The target is a eukaryotic peptidyl-prolyl cis-trans isomerase.

Target sequence: MSEVRASHLLVKHQGSRRPASWRDPEGAVITKRSKAAALDELEAYREQIESGAVTFADLAAKVSDCSSAKHGGDLGFFGPGKMQKAFEDGAFALQVGEMSGVIDSDSGVHIILRTA

Starting nanobody, numbered sequentially along the chain: EVQLVESGGGLVQPGGSLRLSCAASGFTVEYNSVSWVRQAPGKGLEWIGRISLSGSAIYNPSLKSLVTISRDNSKNTLYLQMNSLRAEDTATYYCARPGYRLGVPRTELLGLGYWGQGTTVTVSS

Computed backbone of the complex, before any changes:
Amino acid sequence: MSEVRASHLLVKHQGSRRPASWRDPEGAVITKRSKAAALDELEAYREQIESGAVTFADLAAKVSDCSSAKHGGDLGFFGPGKMQKAFEDGAFALQVGEMSGVIDSDSGVHIILRTA
Amino acid sequence: EVQLVESGGGLVQPGGSLRLSCAASGFTVEYNSVSWVRQAPGKGLEWIGRISLSGSAIYNPSLKSLVTISRDNSKNTLYLQMNSLRAEDTATYYCARPGYRLGVPRTELLGLGYWGQGTTVTVSS
Repeated sequence: MSEVRASHLLVKHQGSRRPASWRDPEGAVITKRSKAAALDELEAYREQIESGAVTFADLAAKVSDCSSAKHGGDLGFFGPGKMQKAFEDGAFALQVGEMSGVIDSDSGVHIILRTA
Repeated sequence: EVQLVESGGGLVQPGGSLRLSCAASGFTVEYNSVSWVRQAPGKGLEWIGRISLSGSAIYNPSLKSLVTISRDNSKNTLYLQMNSLRAEDTATYYCARPGYRLGVPRTELLGLGYWGQGTTVTVSS
């Protein structure tokens, strides 16, 4: 099988390719968020998920800067060549149920959860 | 392959200073919060501190006055500066990185899934 199913939680920052999102349509917050601040924000989210205080899906729905937030960060199944290289490499390296470290891409900084 | 290699340990006199290094490979210290941990002979693990992804250090309150953690992203290396060393600071010093497993509550020591082999510091006259 050459496909995986994964969810992600994206935090955009001033260096993101498109520094706006459904949560921040004008980019008022994102254009002022440094990459360092985005990394610390993302690490705090990962800690909440790891502790069991919230699920990945619930947190992604509230805070992710990707439109997949409306589905808890779920991106469905995808194979090689469908996602940015850094994201693809991060997702394919995971076992089912495993959460990644930080993935840095043109979209921003992510954590990934492999669900299938 | 994820690897962490500590160096800089050795024999030091009481009151002395020492800087330990933690060279990382297979991941970047910029995107992975790495901790320093120590184990004195015959004792349990004691978390020293970690560096956040933005570069701010977070310390065990009982050790905060004795240590400084810093990071050099260009060399993919963490440092532990220790000052005013005492005999009770004799220990093996490790750096360690989270494993990022769901269902493992994150505390200072829990969830550290990748460890170096350690470097030994002996404080003795």

All structures and outcomes described here are computed predictions, and none is an experimental measurement.

The first variant changes arginine 106 to tyrosine in the binder's CDR3. The starting design has no reliable pose, so Arg106 has no assignable partners. With this replacement, predicted binding goes down. The variant cannot be placed reliably either, and the starting design remains the reference, the design on which new replacements are made and judged.

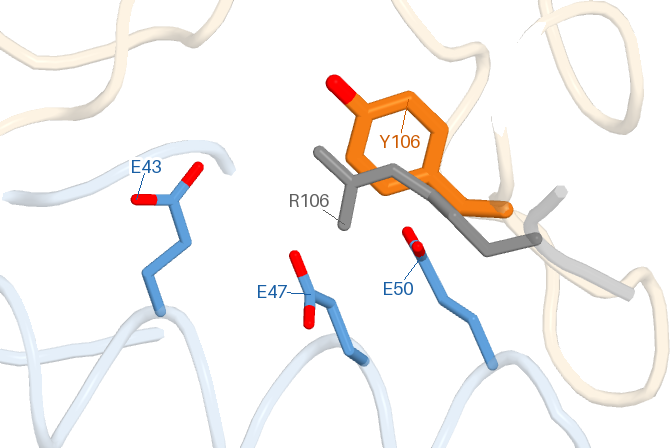
Arginine 106 to tyrosine, with the old side chain in gray, the new one in orange, and target Glu43, Glu47 and Glu50 in blue. Throughout, dashed lines are the polar contacts of just the one model drawn; a bond that most other predictions lack is treated as absent in the text.

The next variant combines leucine 53 to histidine in CDR2 with glycine 103 to methionine in CDR3, neither of which has established contacts. Taken together, the replacements appear to disfavor predicted binding. The pose remains uncertain, so contacts offer no explanation.

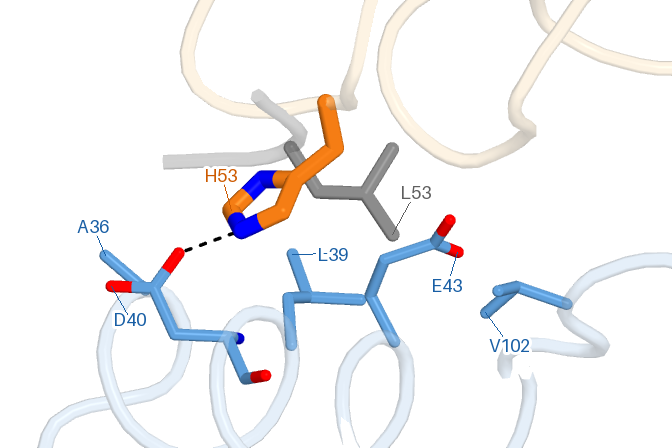
Leucine 53 to histidine, shown with target Ala36, Leu39, Asp40, Glu43 and Val102.

Serine 54 to aspartate adds a negative charge to CDR2, again at a position without defined partners. Edited this way, the binder is expected to bind less strongly. Repulsion from acidic target residues is conceivable, but there is no dependable pose to support that reading.

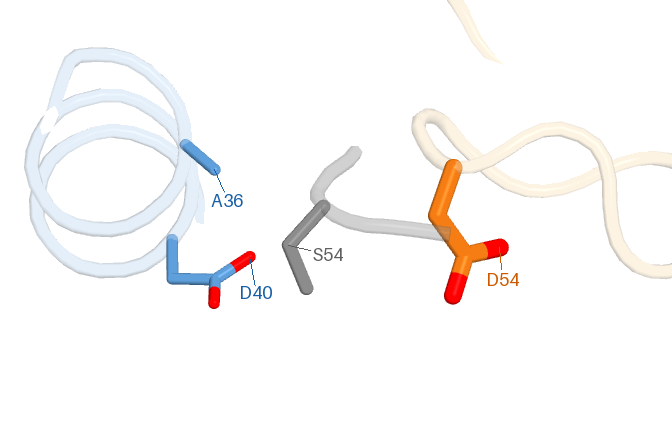
Serine 54 to aspartate, shown with target Ala36 and Asp40.

Serine 33 to aspartate in CDR1 is paired with tyrosine 100 to serine in CDR3, and the contacts of both original residues are unknown. Once the pair is introduced, the nanobody becomes a weaker predicted binder. Its placement is unresolved, and the added charge cannot be separated from the lost aromatic ring.

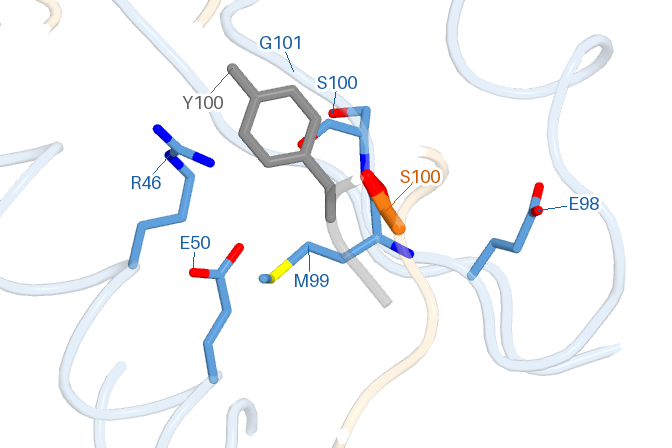
Tyrosine 100 to serine, shown with target Arg46, Glu50 and Glu98 through Gly101.

Glycine 99 to lysine and leucine 102 to valine both alter CDR3 residues with no assignable contacts. Carrying them, the binder is predicted to attach far more firmly, and this variant becomes the reference. A defined pose emerges in which Lys99 rests against target Glu98. Binder Val102 sits against target Ile49, Met99 and Leu113 and forms a backbone hydrogen bond with target Gly97. Valine may fit this nonpolar patch well, and replacing glycine may stiffen the loop, but neither contribution is isolated.

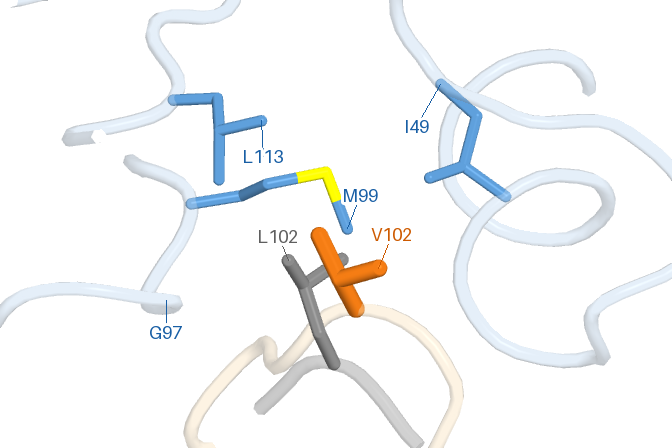
Leucine 102 to valine, shown with target Ile49, Gly97, Met99 and Leu113.

Proline 105 to aspartate and tyrosine 114 to valine follow, both in CDR3. Pro105 lies against target Ser51, while Tyr114 only grazes target Glu98. The pair strongly disfavors modelled binding. Neither new residue keeps a stable contact, and binder Gly103 and Val104 lose their backbone hydrogen bonds to target Ile49 and Glu50, although Tyr100 gains a bond to target Arg46. Proline may hold the loop in shape, and aspartate may be unwelcome near target Glu50.

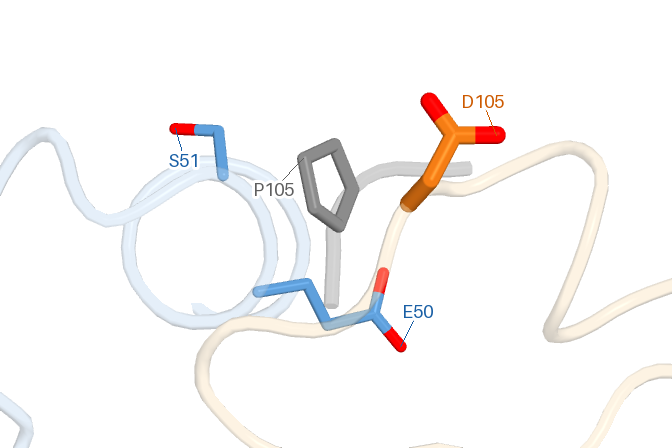
Proline 105 to aspartate, shown with target Glu50 and Ser51.

Valine 102 to threonine alters the binder residue that touches target Ile49, Met99 and Leu113. Predicted binding stays about level, and the reference keeps valine. Threonine preserves the packing, though its backbone bond to target Gly97 is absent, as is the one from binder Leu53 to target Glu43. The similar shapes of the side chains probably explain why a hydroxyl is tolerated.

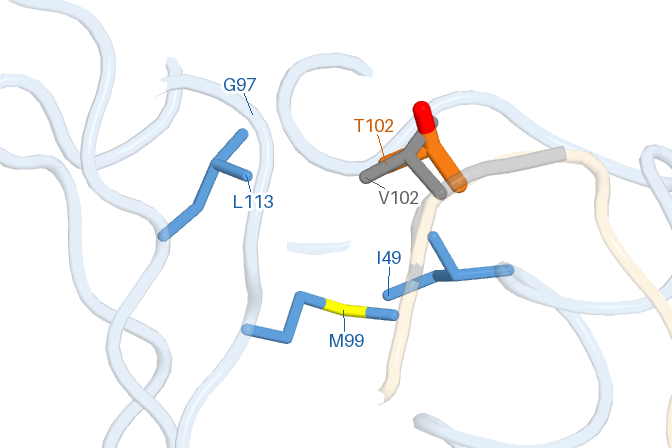
Valine 102 to threonine, shown with target Ile49, Gly97, Met99 and Leu113.

Valine 104 to proline is combined with arginine 106 to tyrosine. Both CDR3 residues engage target Glu50, Val104 through a backbone hydrogen bond and Arg106 through a salt bridge. Together, the replacements appear to disfavor computed binding. Pro104 only brushes target Glu50 and Ser51, Tyr106 lies against both, and binder Gly103 loses its bond to target Ile49. Proline lacks an amide hydrogen and tyrosine lacks a positive charge, so either could account for the decline.

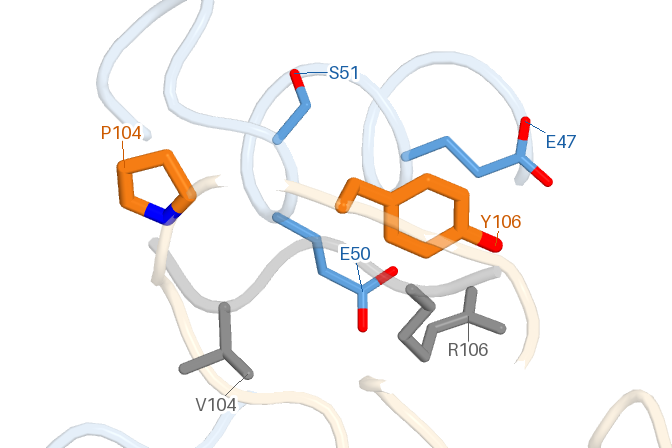
Arginine 106 to tyrosine and valine 104 to proline, shown with target Glu47, Glu50 and Ser51.

Another CDR3 variant carries lysine 99 to glycine and leucine 110 to serine. Lys99 contacts target Glu98, whereas Leu110 has no persistent partner. So edited, the binder is expected to bind less strongly. Gly99 makes only faint contact with target Glu98 and Met99, Tyr100 leaves target Glu50, and binder Val102 loses its bond to target Gly97. New links from Arg106 to target Glu43 and from Tyr114 to target Glu98 evidently do not compensate. A more flexible loop is a plausible cause.

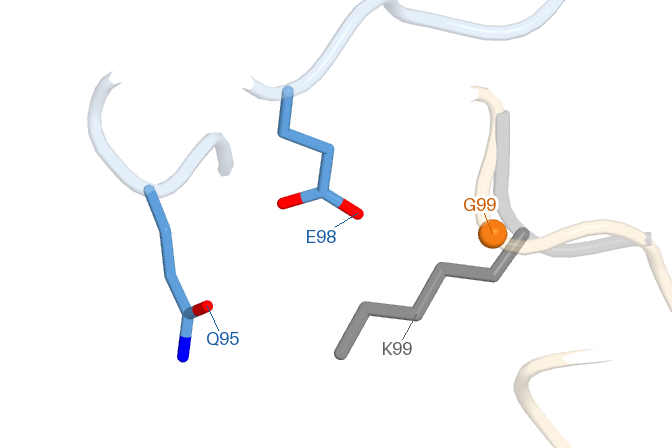
Lysine 99 to glycine, shown with target Gln95 and Glu98.

Tyrosine 100 to tryptophan comes with proline 105 to arginine. Tyr100 spans target Arg46, Glu50 and Met99 through Gly101, and Pro105 touches target Ser51. Once both are introduced, the nanobody is neither a clearly tighter nor a clearly weaker predicted binder, and the reference stands. Trp100 covers less of the target but retains Glu50 and the backbone bond with Met99. Arg105 hydrogen-bonds to the backbone of target Ser51, which may offset losses such as the bond from Gly103 to target Ile49.

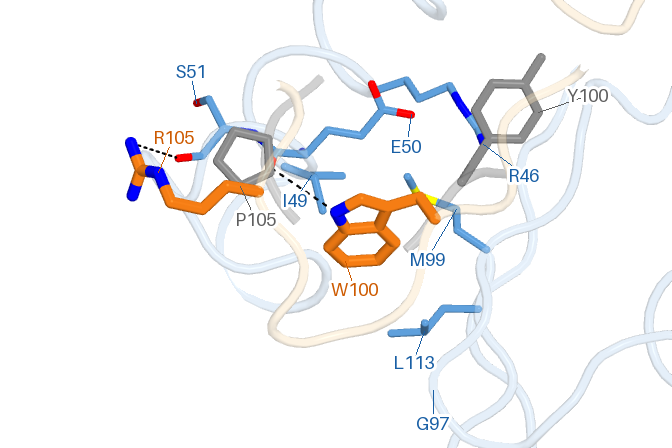
Tyrosine 100 to tryptophan and proline 105 to arginine, shown with target residues including Arg46, Glu50, Ser51 and Met99.

Tyrosine 31 to arginine in CDR1 accompanies serine 52 to glutamate in CDR2. Tyr31 hydrogen-bonds to target Lys35 and Asp104 and lies against target Leu39 and Val102, while Ser52 skims target Asp40 and Glu43. This variant is predicted to attach with about equal firmness and is not retained. Arg31 keeps a backbone bond with target Val102 and forms a salt bridge with target Asp104, but approaches the positive Lys35. Glu52 finds no lasting partner, and binder Ser54 loses its bond to target Asp40. Gains and losses may roughly cancel.

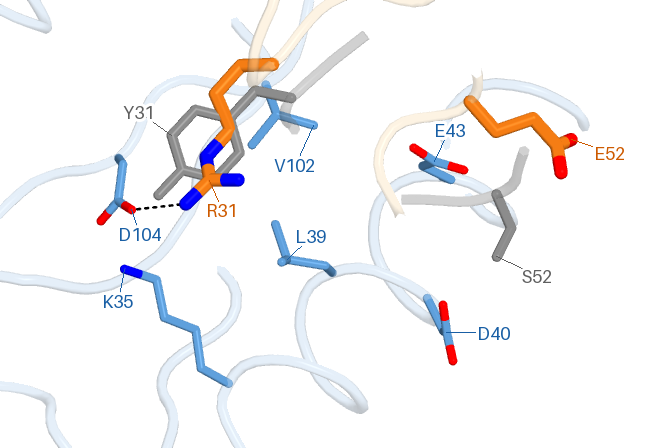
Tyrosine 31 to arginine and serine 52 to glutamate, shown with target Lys35, Leu39, Asp40, Glu43, Val102 and Asp104.

Lysine 99 to glycine is next paired with valine 102 to isoleucine, altering the binder residues that meet target Glu98 and the nonpolar patch. The combination disfavors modelled binding. Gly99 makes no stable contact, Ile102 reaches target Ile49 and Leu113 but not Met99, and Tyr100 again leaves target Glu50. Both variants that restore Gly99 fall behind, which suggests that lysine is useful there, although the larger isoleucine may also contribute.

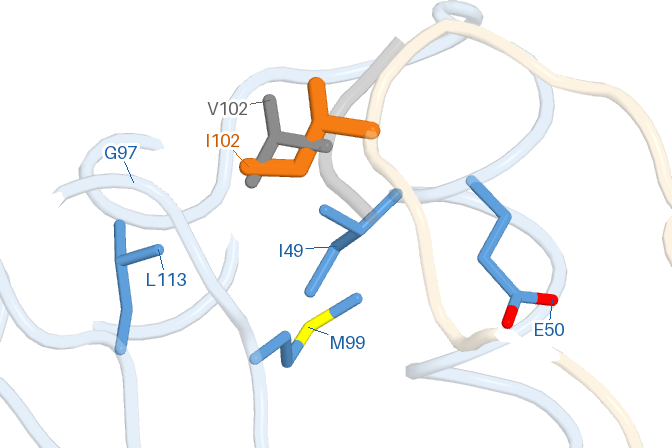
Valine 102 to isoleucine, shown with target Ile49, Glu50, Gly97, Met99 and Leu113.

Tyrosine 31 to histidine changes the CDR1 ring that bonds to target Lys35 and Asp104. Predicted binding stays roughly where it was, and tyrosine remains in the reference. His31 gives up those hydrogen bonds but still touches target Val102 and Asp104 and keeps the backbone bond with the former. Tyrosine, arginine and histidine all make that backbone bond, which may explain the tolerance of this position.

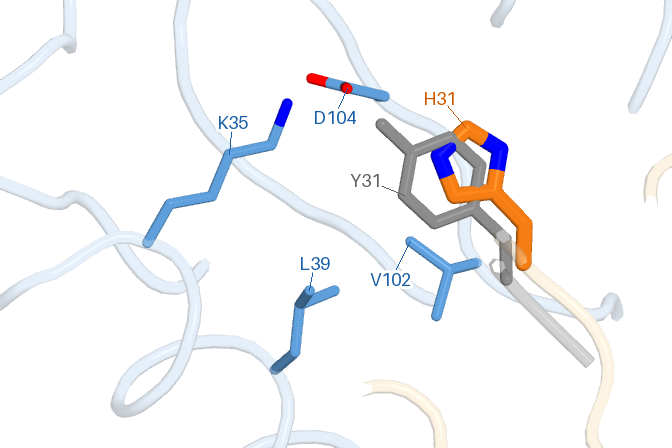
Tyrosine 31 to histidine, shown with target Lys35, Leu39, Val102 and Asp104.

Lysine 99 to asparagine and proline 105 to aspartate replace the residues resting on target Glu98 and Ser51. Taken together, they appear to disfavor predicted binding sharply. The binder can no longer be placed reliably, so no new contacts can be read. Both variants containing Asp105 suffer large declines, consistent with a more negative CDR3 suiting this acidic surface poorly, though neither tests aspartate alone.

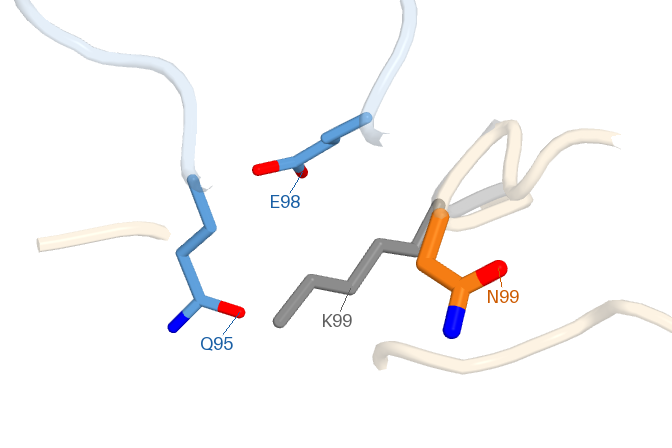
Lysine 99 to asparagine, shown with target Gln95 and Glu98.

Valine 102 to glutamate puts a charged side chain at the binder position facing target Ile49, Met99 and Leu113. With this replacement the binder is expected to bind more strongly, and the variant becomes the reference. Glu102 lies against target Ile49 and Thr55 and hydrogen-bonds to the backbone of target Phe56. Its methylene groups probably preserve some packing while the carboxylate reaches a backbone amide beyond the range of threonine. Elsewhere, binder Arg97 and Tyr114 gain polar links to target Glu98, while Leu53 and Ser54 lose their hydrogen bonds and Pro105 leaves target Ser51.

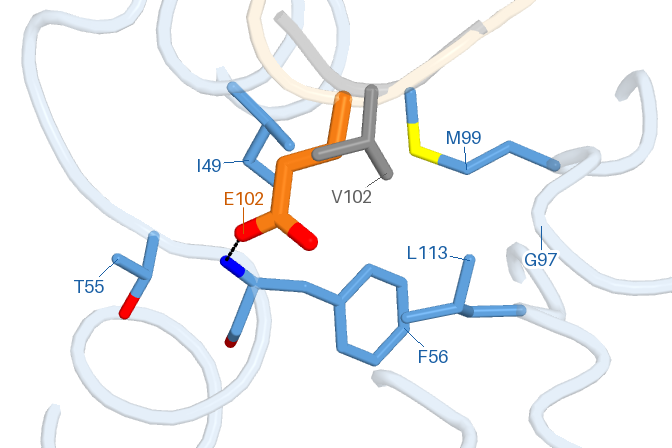
Valine 102 to glutamate, shown with target Ile49, Thr55, Phe56, Gly97, Met99 and Leu113.

Serine 52 to arginine in CDR2 is combined with glycine 113 to alanine in CDR3. Neither original residue consistently touches the target in the reference. Once both are introduced, the nanobody becomes a tighter predicted binder and takes over as the reference. Arg52 only grazes target Asp40 and Glu43, and Ala113 has no stable partner. However, binder Arg50 gains salt bridges with target Glu43 and Glu47, and Leu53 settles against target Leu39, while Arg97 and Lys99 lose contacts around target Glu98. The benefit seems indirect, perhaps because added positive charge draws CDR2 toward the acidic helix or because alanine steadies CDR3.

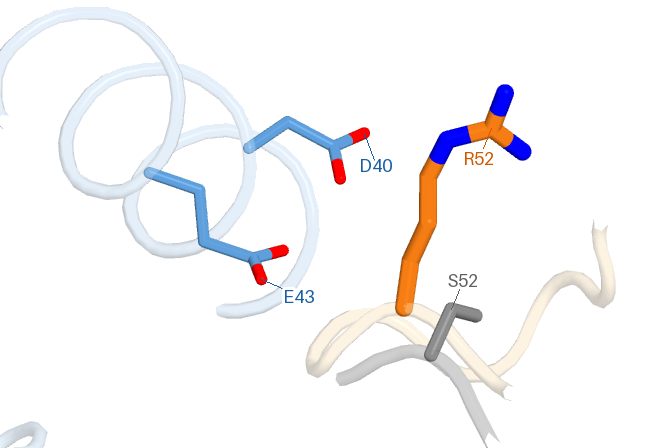
Serine 52 to arginine, shown with target Asp40 and Glu43.

Arginine 50 to tyrosine and arginine 52 to histidine both alter CDR2, where Arg50 pairs with target Glu43 and Glu47 and Arg52 lightly touches target Asp40 and Glu43. Carrying them, the binder is predicted to attach far less firmly. No reliable pose remains. The likely cause is the loss of positive charge opposite the acidic helix, although the share of each replacement is unknown.

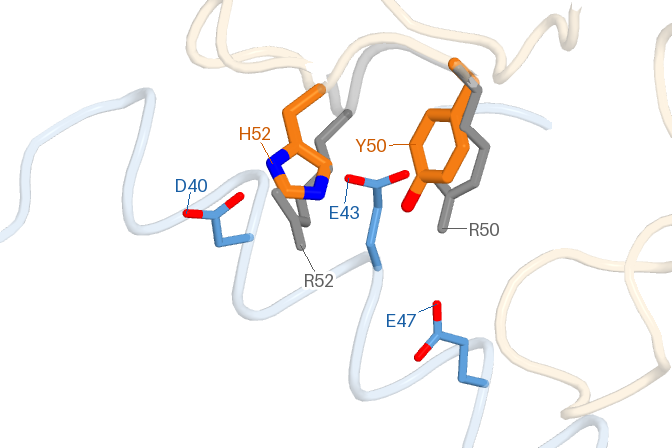
Arginine 52 to histidine and arginine 50 to tyrosine, laid onto the earlier design's pose with target Asp40, Glu43 and Glu47.

The best design overall carries glycine 99 to lysine, leucine 102 to glutamate (by way of valine), serine 52 to arginine and glycine 113 to alanine. It is predicted to bind far better than the starting nanobody, with a confidently modelled interface.

Final sequence: EVQLVESGGGLVQPGGSLRLSCAASGFTVEYNSVSWVRQAPGKGLEWIGRIRLSGSAIYNPSLKSLVTISRDNSKNTLYLQMNSLRAEDTATYYCARPKYREGVPRTELLGLAYWGQGTTVTVSS

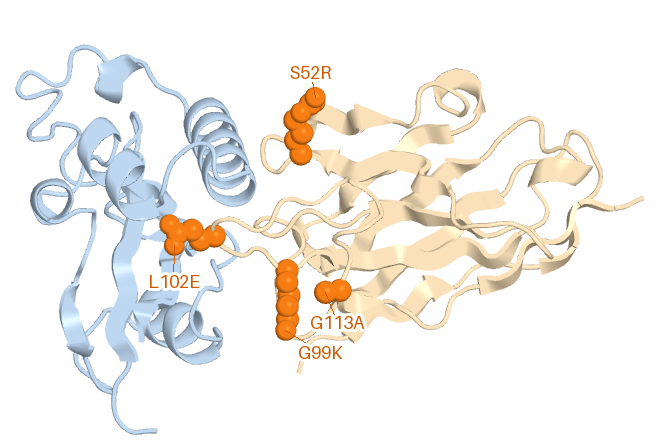
The final complex, with the target in pale blue, the binder in pale orange and the side chains that differ from the start as orange spheres.

Against this target, the predictions favor positive side chains facing the acidic helix. Binder Arg50 pairs with target Glu43 and Glu47, Arg106 pairs with target Glu50, and Arg52 adds charge nearby. Along the same helix, the nonpolar Leu53 covers target Leu39 and the small, polar Ser54 bonds to target Asp40.

They also favor a CDR3 that lays its backbone against the target, with Tyr100 bonding to target Met99, Glu102 to target Gly97, and the Gly103–Val104 segment to target Ile49 and Glu50. Position 102 does best with glutamate, which in the final design combines packing against target Ile49 and Leu113 with a bond to the backbone of target Phe56. Lysine appears preferable at binder position 99 and an aromatic ring at 100, while 105 accommodates proline or, alongside Trp100, arginine. Binder position 31 bonds to the backbone of target Val102 and accepts several side chains.

The predictions argue against removing the arginines at binder positions 50, 52 and 106, and against aspartate at 54 or 105, proline at 104 and glycine at 99. Most of these cautions rest on paired replacements or uncertain poses, so the role of each individual residue remains an inference.